# Mutating a minibinder against excinuclease ABC subunit C

Our target was excinuclease ABC subunit C from Gammaproteobacteria.

Target sequence: MSDVFDAKAFLKTVTSQPGVYRMYDAGGTVIYVGKAKDLKKRLSSYFRSNLASRKTEALVALIAQIDVTVTHTETEALLLEHNYIKLYQPRYNVLLRDDKSYPFIFLSGDTHPRLAMHRGAKHAKGEYFGPFPNGYAVRETLALLQKIFPIRQCENSVYRNRSRPCLQYQIGRCLGPCVAGLVSEEEYAQQVEYVRLFLAGKDGPGADPAHRADGEGEPEPGVRRGRAHPRPDSGRPPRDGENSLSPTPVTTST

Starting minibinder: QSFEEQYFKLFQQLVKMALKKIKDKDERKALKKLAKKFKKEVEKGGLDDELTKELIAAIKRLLENPDLTEDIKILAIKLKVMFKAKLEQ

Modelled complex:
């Protein structure tokens, strides 16, 4: 009997539910952690004859076992994935971080810069911070930044069409640059600079997740996946629909 | 109003909030003393790099205290970044 991983047999056992998977090499080491809305669909994609990258091909060639954990929701899968990546620090979660597949935080080059999640090609004018291990890490960081340095996160179509500020301004999560007189240009620019320093510095997200487990400011490895653990700034991605638009800036809609 | 005055107002707020949660006598005393030192420096019209570094170090130590609430930690992180930005001036 060959030691080669039998993908066909394995895939017959996989459900179409959301969850997290751990890929092991022949030595029993976790080499990749991922999540899916549909575990069967996602895991089947790894064993197609035409893979998108040589790094993915290298990963697949090393697989000796895959463990699946079904979750009740995609949100639970996101949290579990994040915790497994922190715990195991799988080398292919690091190696598969490239500019096109992993989420970044985008700080736009607009007159009043905005923060957003970005995946895929980096065509828009602005700055890109990352890569992050997954979308959950980006959303946590954006939520934190909204509380500390409340620059806008809304889409430009919403920003340009405002005569009065949205709820985010009212609750102190945005400085309201969309409406004249609510924040000075100098003050908004200063907040943008603080955001840059936070995202680029060691005191915020920006550190490689591989170094996170070295305990830079870290709790113990046995930290219960408290979701809100003191994370570094990295944590990198699964995959979503790539180039999915980052949805959640401050909403200022009509 | 100068950036130094804004920094001091935020730091006073942080100290006020943190002192409600910090129980250790020496930690409380050090924080109050630093706030007084910062006030005097702002009254002279500036904030030198050595005091700025001292403020950053104090905030890093404060962030290690498990008794602090989220709102205190958010303000502490904000001030730490603002002080680091000051040093780059």
């Amino acid at each position: 009997m060959s030691d080669v991983f039998d993908a066909k047999a394995f895939l017959k056992t996989v459900t179409s539910q959301p969850g997290v998977y751990r890929m092991y090499d022949a030595g029993g080491t976790v080499i990749y952690v991922g999540k899916a809305k549909d575990l069967k669909k996602r895991l089947s994609s790894y064993f197609r004859s035409n893979l998108a990258s040589r790094k993915t091909e290298a990963l697949v060639a090393l697989i000796a076992q895959i463990d699946v954990t079904v979750t009740h929701t995609e949100t639970e899968a996101l949290l579990l994935e994040h915790n497994y990546i922190k715990l195991y620090q799988p080398r292919y979660n690091v190696l598969l971080r490239d500019d096109k597949s992993y989420p970044f935080i985008f700080l736009s080059g607009d007159t009043h810069p905005r923060l957003a999640m970005h995946r895929g090609a980096k065509h828009a004018k602005g700055e890109y911070f990352g890569p992050f291990p997954n979308g959950y890490a980006v959303r946590e960081t954006l939520a934190l930044l909204q509380k500390i340095f409340p620059i806008r996160q809304c889409e430009n179509s919403v920003y340009r069409n405002r005569s009065r500020p949205c709820l985010q301004y009212q609750i102190g999560r945005c400085l309201g640059p969309c409406v004249a007189g609510l924040v000075s240009e100098e003050e908004y620019a200063q907040q943008v600079e603080y955001v840059r320093l936070f995202l680029a510095g060691k005191d915020g997200p920006g550190a490689d997740p591989a170094h996170r487990a070295d305990g830079e400011g870290e709790p113990e490895p046995g930290v219960r996946r408290g979701r809100a653990h003191p994370r570094p700034d990295s944590g990198r991605p699964p995959r979503d629909g790539e180039n999915s638009l980052s949805p959640t800036p401050v909403t200022t809609s009509t | 109003q100068s950036f130094e005055e804004q920094y001091f107002k935020l730091f006073q707020q942080l100290v006020k909030m943190a002192l409600k949660k910090i129980k250790d006598k020496d930690e409380r005393k050090a924080l109050k003393k630093l706030a007084k030192k910062f006030k005097k420096e702002v009254e002279k019209g500036g904030l030198d790099d050595e005091l700025t570094k001292e403020l950053i170090a104090a905030i890093k130590r404060l962030l290690e205290n498990p008794d602090l609430t989220e709102d205190i930690k958010i303000l502490a992180i904000k001030l730490k970044v603002m002080f680091k930005a000051k040093l780059e001036q």

All the structures and effects you will see came from computation, and none was measured in an experiment.

## Tyrosine 7 to leucine, glutamate 70 to arginine and isoleucine 77 to serine

Together, these mutations in the binder were predicted to impair binding. In its fourth helix, Glu70 had formed a salt bridge with the target's Lys147, where arginine now put positive beside positive. Ile77 had rested against the target's Ile148 and Phe198, which the small, polar serine no longer held. Leu7, in the first helix, lost a faint contact with the target's Tyr194. Any of these could have contributed, and the starting design remained the running best.

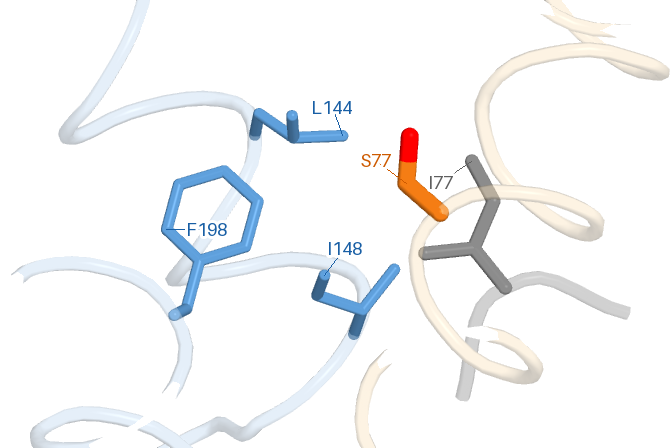
Isoleucine 77 to serine near the target's Leu144, Ile148 and Phe198, with the old side chain gray, the new one orange and target residues blue. These views use one predicted model apiece and draw its polar contacts as dashes; some don't hold up in repeat predictions, and the text doesn't count them.

## Methionine 82 to tyrosine

The calculation neither favored nor disfavored this mutant. Farther along the fourth helix, tyrosine lay against the target's Tyr194 just as methionine had, while the binder shifted and its Lys78 lost touch with the target's Phe149. A ring apparently offered no net advantage, so methionine stayed.

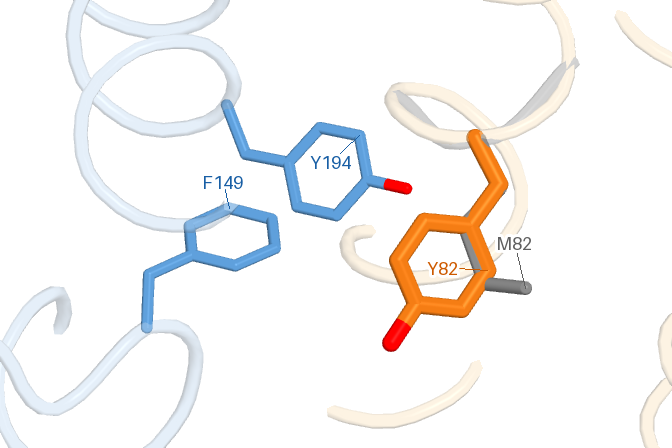
Methionine 82 to tyrosine beside the target's Phe149 and Tyr194, with the old binder laid onto the new pose.

## Glutamate 70 to glutamine

Predicted binding hardly moved. Removing the charge reduced the salt bridge with the target's Lys147 to a glancing contact, while the binder's Lys80 paired with the target's Asp203. Perhaps one bridge replaced the other, or perhaps neither mattered much. The mutation was not kept.

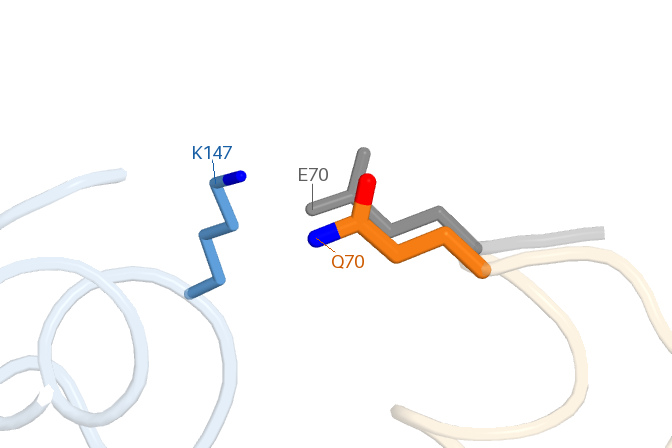
Glutamate 70 to glutamine beside the target's Lys147.

## Phenylalanine 3 to serine, glutamate 70 to glutamine and lysine 80 to histidine

This mutant came out about level with the running best in the calculation. Ser3, in the first helix, gave up a marginal contact with the target's Gln190. Gln70 traded the salt bridge for a hydrogen bond to the target's Thr75, and His80 settled against the target's Gly204 and Pro205. As the binder moved, its Ile77 left the target's Ile148. Gains and losses seemed to cancel, and nothing was carried forward.

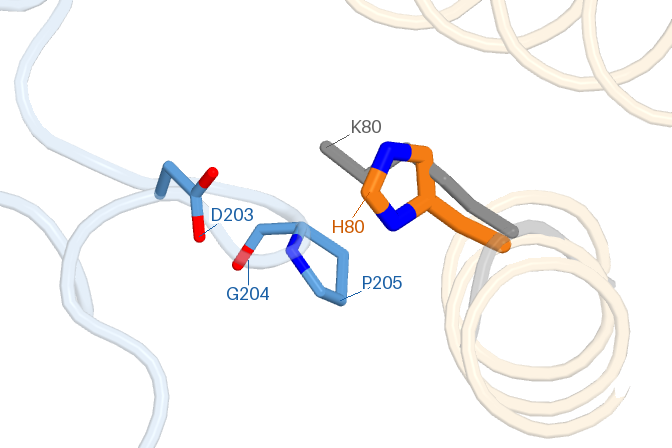
Lysine 80 to histidine near the target's Asp203, Gly204 and Pro205, with the old binder laid onto the new pose.

## Glutamate 70 to aspartate, lysine 78 to leucine and alanine 85 to lysine

These fourth-helix mutations were strongly disfavored by the calculation, which could no longer place the binder reliably. We therefore have only the old contacts to reason from. Besides the salt bridge at Glu70, Lys78 had lain across the target's Ile148 and Phe149, and little Ala85 had fitted against the target's Tyr194. A long, charged lysine might not fit there, but the mutant could not isolate a cause, and it was dropped.

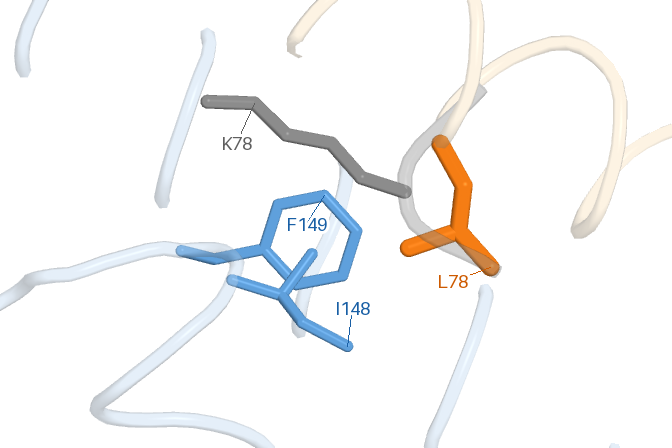
Lysine 78 to leucine beside the target's Ile148 and Phe149.

## Lysine 84 to glutamate

Reversing this charge left predicted binding essentially unchanged. Lys84, late in the fourth helix, had leaned on the target's Asp203, whereas glutamate found no lasting partner, as you might expect beside another acid. That contact seemed to be worth little, and the starting design stood.

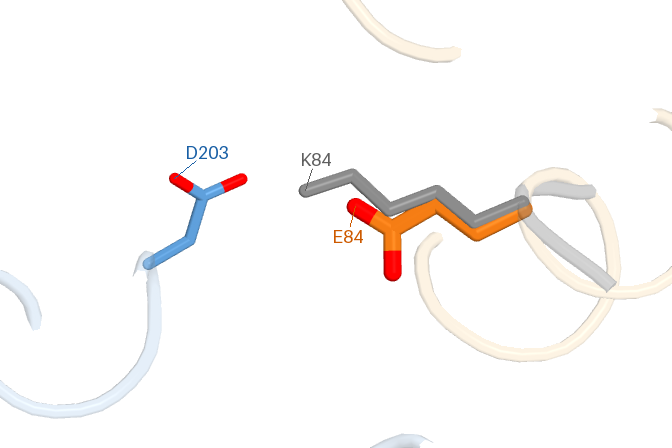
Lysine 84 to glutamate near the target's Asp203.

## Lysine 73 to phenylalanine

This mutation was predicted to improve binding. Lysine, early in the fourth helix, had made no stable contact, but the phenyl ring lay against the target's Thr73, Thr75 and Glu76, where a loop runs into a helix. Those residues are polar, yet their methyl and methylene groups offer a surface that a flat ring can cover.

The binder also resettled. Its Glu70 left the target's Lys147 and hydrogen bonded to Thr75 and the backbone of Glu74. Its Ile74 moved from the target's Lys147 to Leu144, and its Ile77 came off the target's Ile148. Both the ring and the new seating probably helped, and this mutant became the running best.

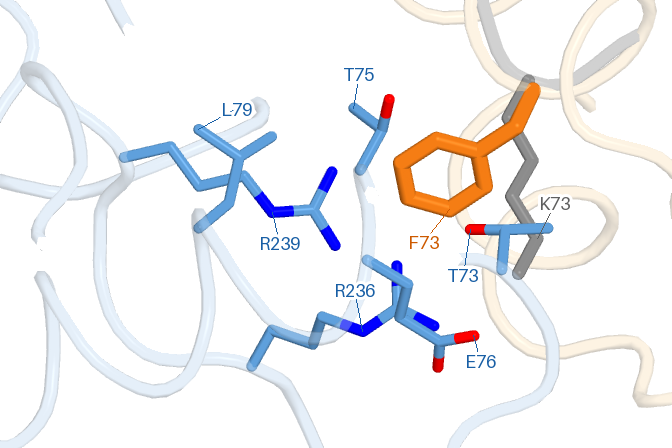
Lysine 73 to phenylalanine near the target's Thr73, Thr75, Glu76 and Leu79, with the old binder laid onto the new pose.

## Glutamate 70 to histidine, phenylalanine 73 to tyrosine and lysine 84 to asparagine

Here the calculation predicted sharply diminished binding. His70 lost the hydrogen bonds that glutamate had made around the target's Thr75, and Tyr73 only grazed the patch that phenylalanine had covered. The binder's Ile74 also left the target's Leu144. Asn84 did reach the target's Asp203, but that apparently could not offset a loosened start of the helix. The running best stayed as it was.

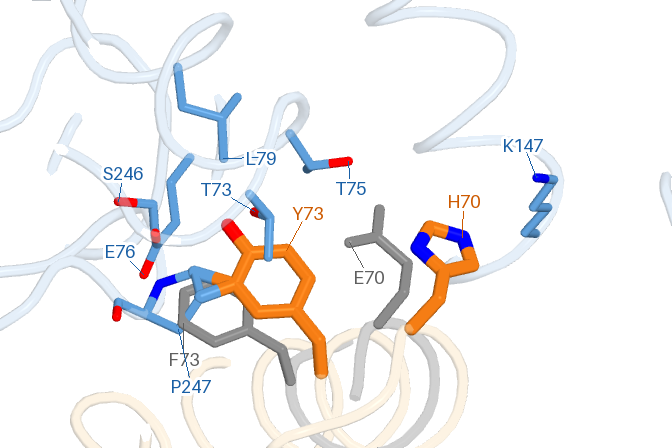
Phenylalanine 73 to tyrosine and glutamate 70 to histidine near the target's Thr73, Thr75, Glu76 and Lys147.

## Leucine 63 to alanine

Shortening this third-helix side chain was predicted to impair binding. Neither residue held on to the target, so the contacts did not explain the result. The binder did shift, and leucine may have helped to support its fold. Leu63 was retained.

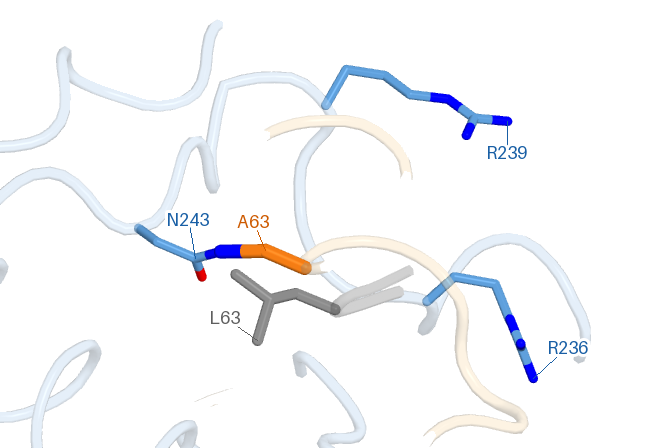
Leucine 63 to alanine near the target's Arg236, Arg239 and Asn243.

## Asparagine 65 to glutamine

The calculation was indifferent to this mutation, in the loop before the fourth helix. Neither amide engaged the target. Elsewhere, the binder's Lys84 formed a salt bridge with the target's Asp203, and its Gln89 a hydrogen bond with the target's Gln190. These brought no evident benefit, and asparagine stayed.

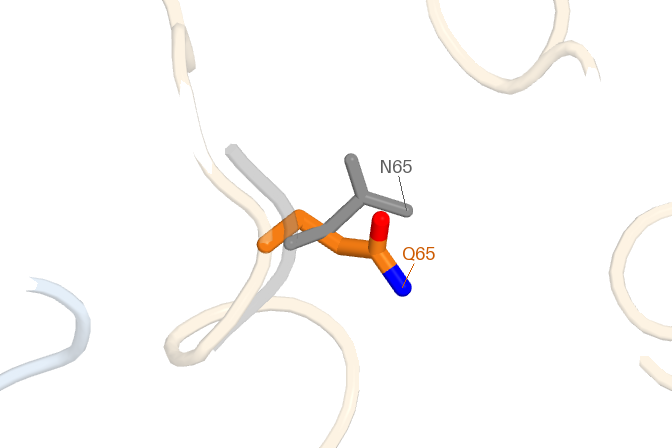
Asparagine 65 to glutamine, with the old binder laid onto the new pose and no target residue close enough to draw.

## Proline 66 to arginine, lysine 78 to glutamate and lysine 80 to arginine

This combination was predicted to impair binding severely, and it was discarded. No trustworthy arrangement of the complex emerged. Pro66 had set the binder's loop against the target's His72, Lys78 had covered the target's Ile148 and Phe149, and Lys80 had merely brushed the target's Gly204. Losing a rigid proline could be costly, as could putting a carboxylate on a greasy patch. Both mutants that replaced Lys78 had now fared badly, though each carried other mutations.

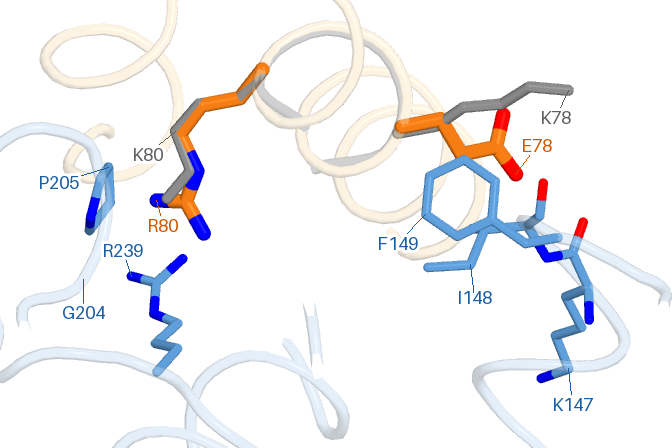
Lysine 80 to arginine and lysine 78 to glutamate near the target's Ile148, Phe149, Gly204 and Pro205, with the mutant laid onto the earlier pose.

## Valine 81 to leucine

The calculation heavily disfavored this mutant. Valine, midway along the fourth helix, had nestled among the target's Phe149, Tyr194 and Phe198. Leucine still touched both phenylalanines, but it lost Tyr194 and reached toward the target's Leu197 and Asp203 as the binder shifted. We can infer that this aromatic pocket cared about shape as well as hydrophobicity. Valine was kept.

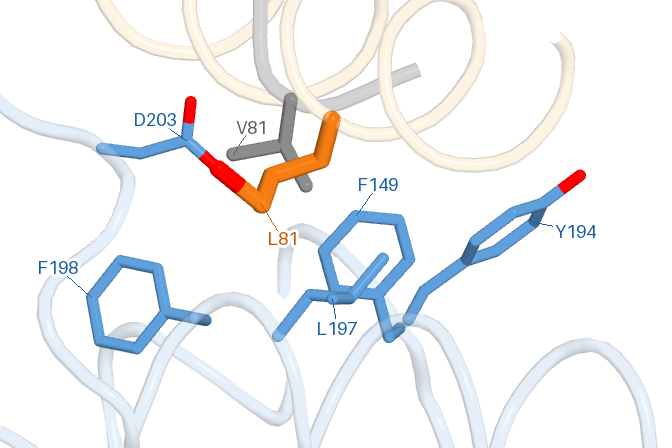
Valine 81 to leucine among the target's Phe149, Tyr194, Leu197, Phe198 and Asp203.

## Glutamate 64 to glutamine

No real change in binding was predicted. This third-helix position stayed off the target with either side chain. The binder's Lys84 gained a salt bridge with the target's Asp203, while its Glu70 came near the like charge of the target's Glu74. The two may have offset each other, and the running best was unchanged.

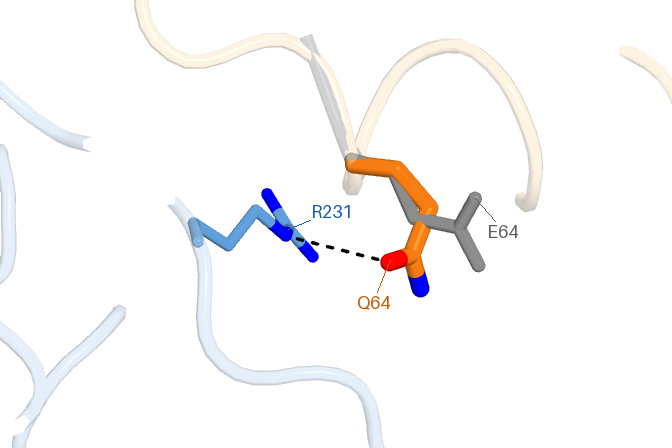
Glutamate 64 to glutamine near the target's Arg231, with the old binder laid onto the new pose.

## Phenylalanine 73 to tyrosine

On its own, this mutation was predicted to diminish binding. With just an added hydroxyl, the ring lost its hold on the target's Thr73, Thr75 and Glu76, and the binder's Glu70 lost its hydrogen bond to the backbone of the target's Glu74. Perhaps the hydroxyl lacked room, or was costly to strip of water. Phenylalanine stayed.

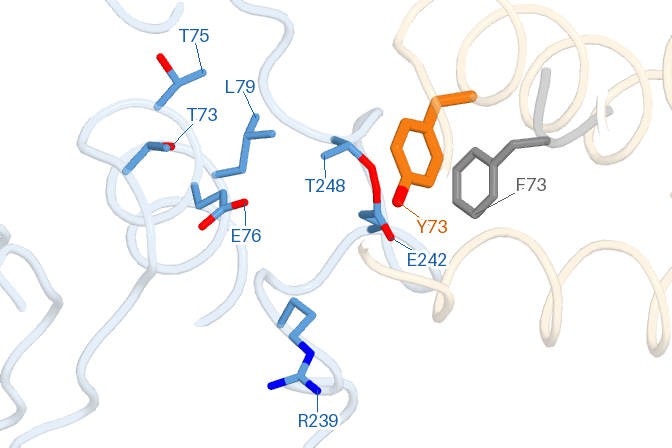
Phenylalanine 73 to tyrosine near the target's Thr73, Thr75, Glu76 and Leu79.

## Glutamate 64 to serine, glutamate 70 to aspartate and glutamate 88 to leucine

Predicted binding held roughly steady. The shorter Asp70 still hydrogen bonded to the target's Thr75 and added a bond to its Thr73, apparently doing much of glutamate's job. Leu88, near the binder's end, met the target's Leu197, and Ser64 just skimmed the target's Gly215. With no clear gain, none was adopted.

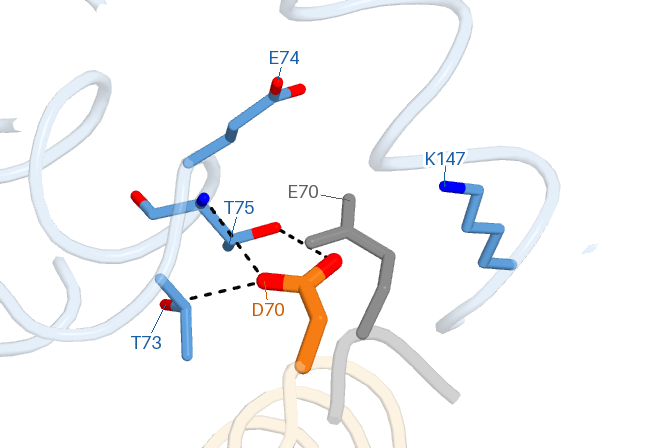
Glutamate 70 to aspartate near the target's Thr73, Glu74, Thr75 and Lys147.

## Phenylalanine 3 to tryptophan, glutamate 70 to glycine and phenylalanine 73 to leucine

This mutant was disfavored by the calculation and set aside. None of the new residues kept a firm contact with the target. Phe3 had contributed little contact anyway, but glycine had no side chain for hydrogen bonding to the target's Thr75, and leucine did not replace the flat ring. The binder's Ile74 and Ile77 returned to the target's Lys147 and Ile148, suggesting a slide back toward the original seating.

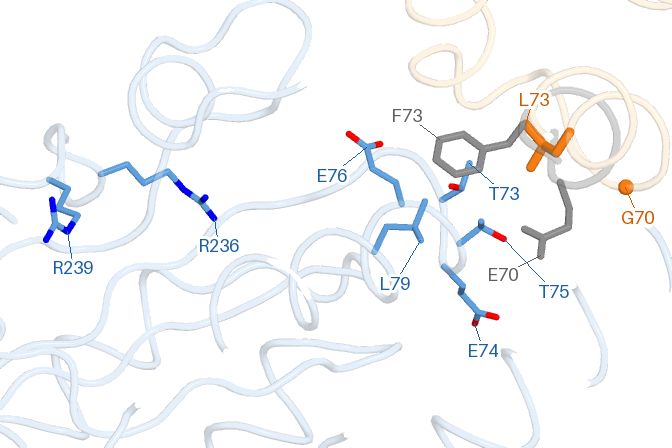
Phenylalanine 73 to leucine and glutamate 70 to glycine near the target's Thr73, Glu74, Thr75 and Glu76.

## Leucine 68 to isoleucine, isoleucine 77 to leucine and lysine 80 to asparagine

These mutations were predicted to boost binding, giving a new running best. Leu77 kept isoleucine's contacts with the target's Leu79 and Phe198 and also reached its Leu144. Ile68, in the loop, only brushed the target's Thr73, and Asn80 gave up a faint contact with the target's Gly204. Leucine branches farther from the backbone and may have filled the hydrophobic site better, although no mutant tested it alone.

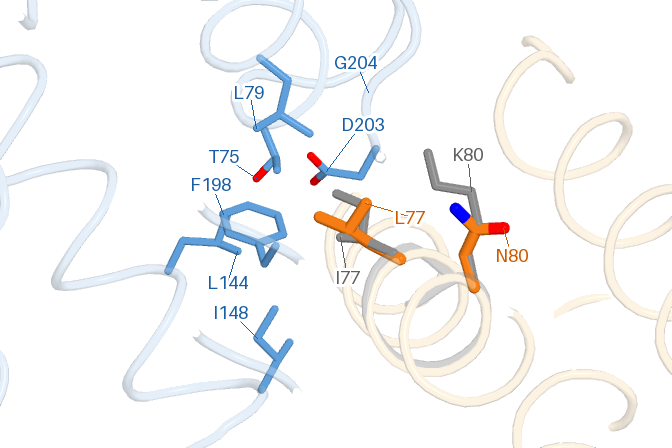
Isoleucine 77 to leucine and lysine 80 to asparagine near the target's Leu79, Leu144, Phe198 and Gly204.

## The final design

That last mutant was the best overall, with a confidently modelled interface and predicted binding far better than at the start. It carried leucine 68 to isoleucine, lysine 73 to phenylalanine, isoleucine 77 to leucine and lysine 80 to asparagine.

Final sequence: QSFEEQYFKLFQQLVKMALKKIKDKDERKALKKLAKKFKKEVEKGGLDDELTKELIAAIKRLLENPDITEDIFILALKLNVMFKAKLEQ

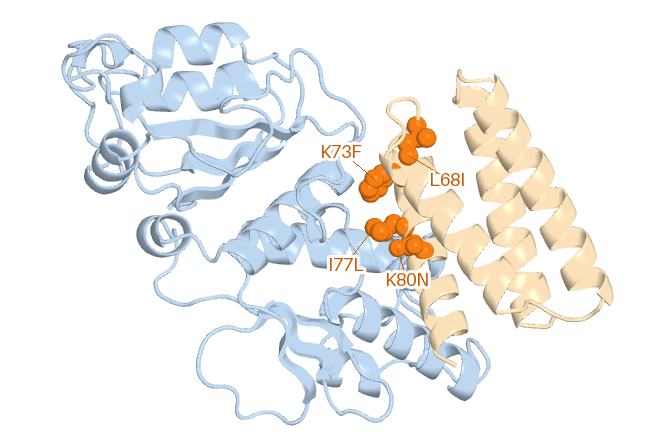
The final complex, with the target pale blue, the binder pale orange and the side chains that differ from the start as orange spheres.

## What this target wants from a binder

The predictions favored one helix laid across a largely hydrophobic surface. At its start, they favored phenylalanine at binder position 73, against the target's Thr73, Thr75, Glu76 and Pro205. Beside it, an acidic side chain at position 70 hydrogen bonded around the target's Thr75, and the binder's Pro66 rested on the target's His72.

In the middle, they favored aliphatic side chains of the proper shape: Ile74 against the target's Leu144, Leu77 among its Leu79, Leu144 and Phe198, and compact Val81 among its Phe149, Tyr194 and Phe198. The binder's Lys78 covered the target's Ile148 and Phe149 and hydrogen bonded to the Ile148 backbone. The binder's Met82 and Ala85 flanked the target's Tyr194, to which its Tyr7 made a hydrogen bond.

The predictions argued against tyrosine at binder position 73, leucine at 81 and alanine at 63. More tentatively, since these came only in combinations, they discouraged replacing Pro66 or Lys78, and placing arginine, histidine or glycine at 70, leucine at 73, serine at 77 or lysine at 85. Salt bridges to the target's Lys147 and Asp203 came and went with little apparent effect, so what the calculation seemed to reward most was a close fit along the helix.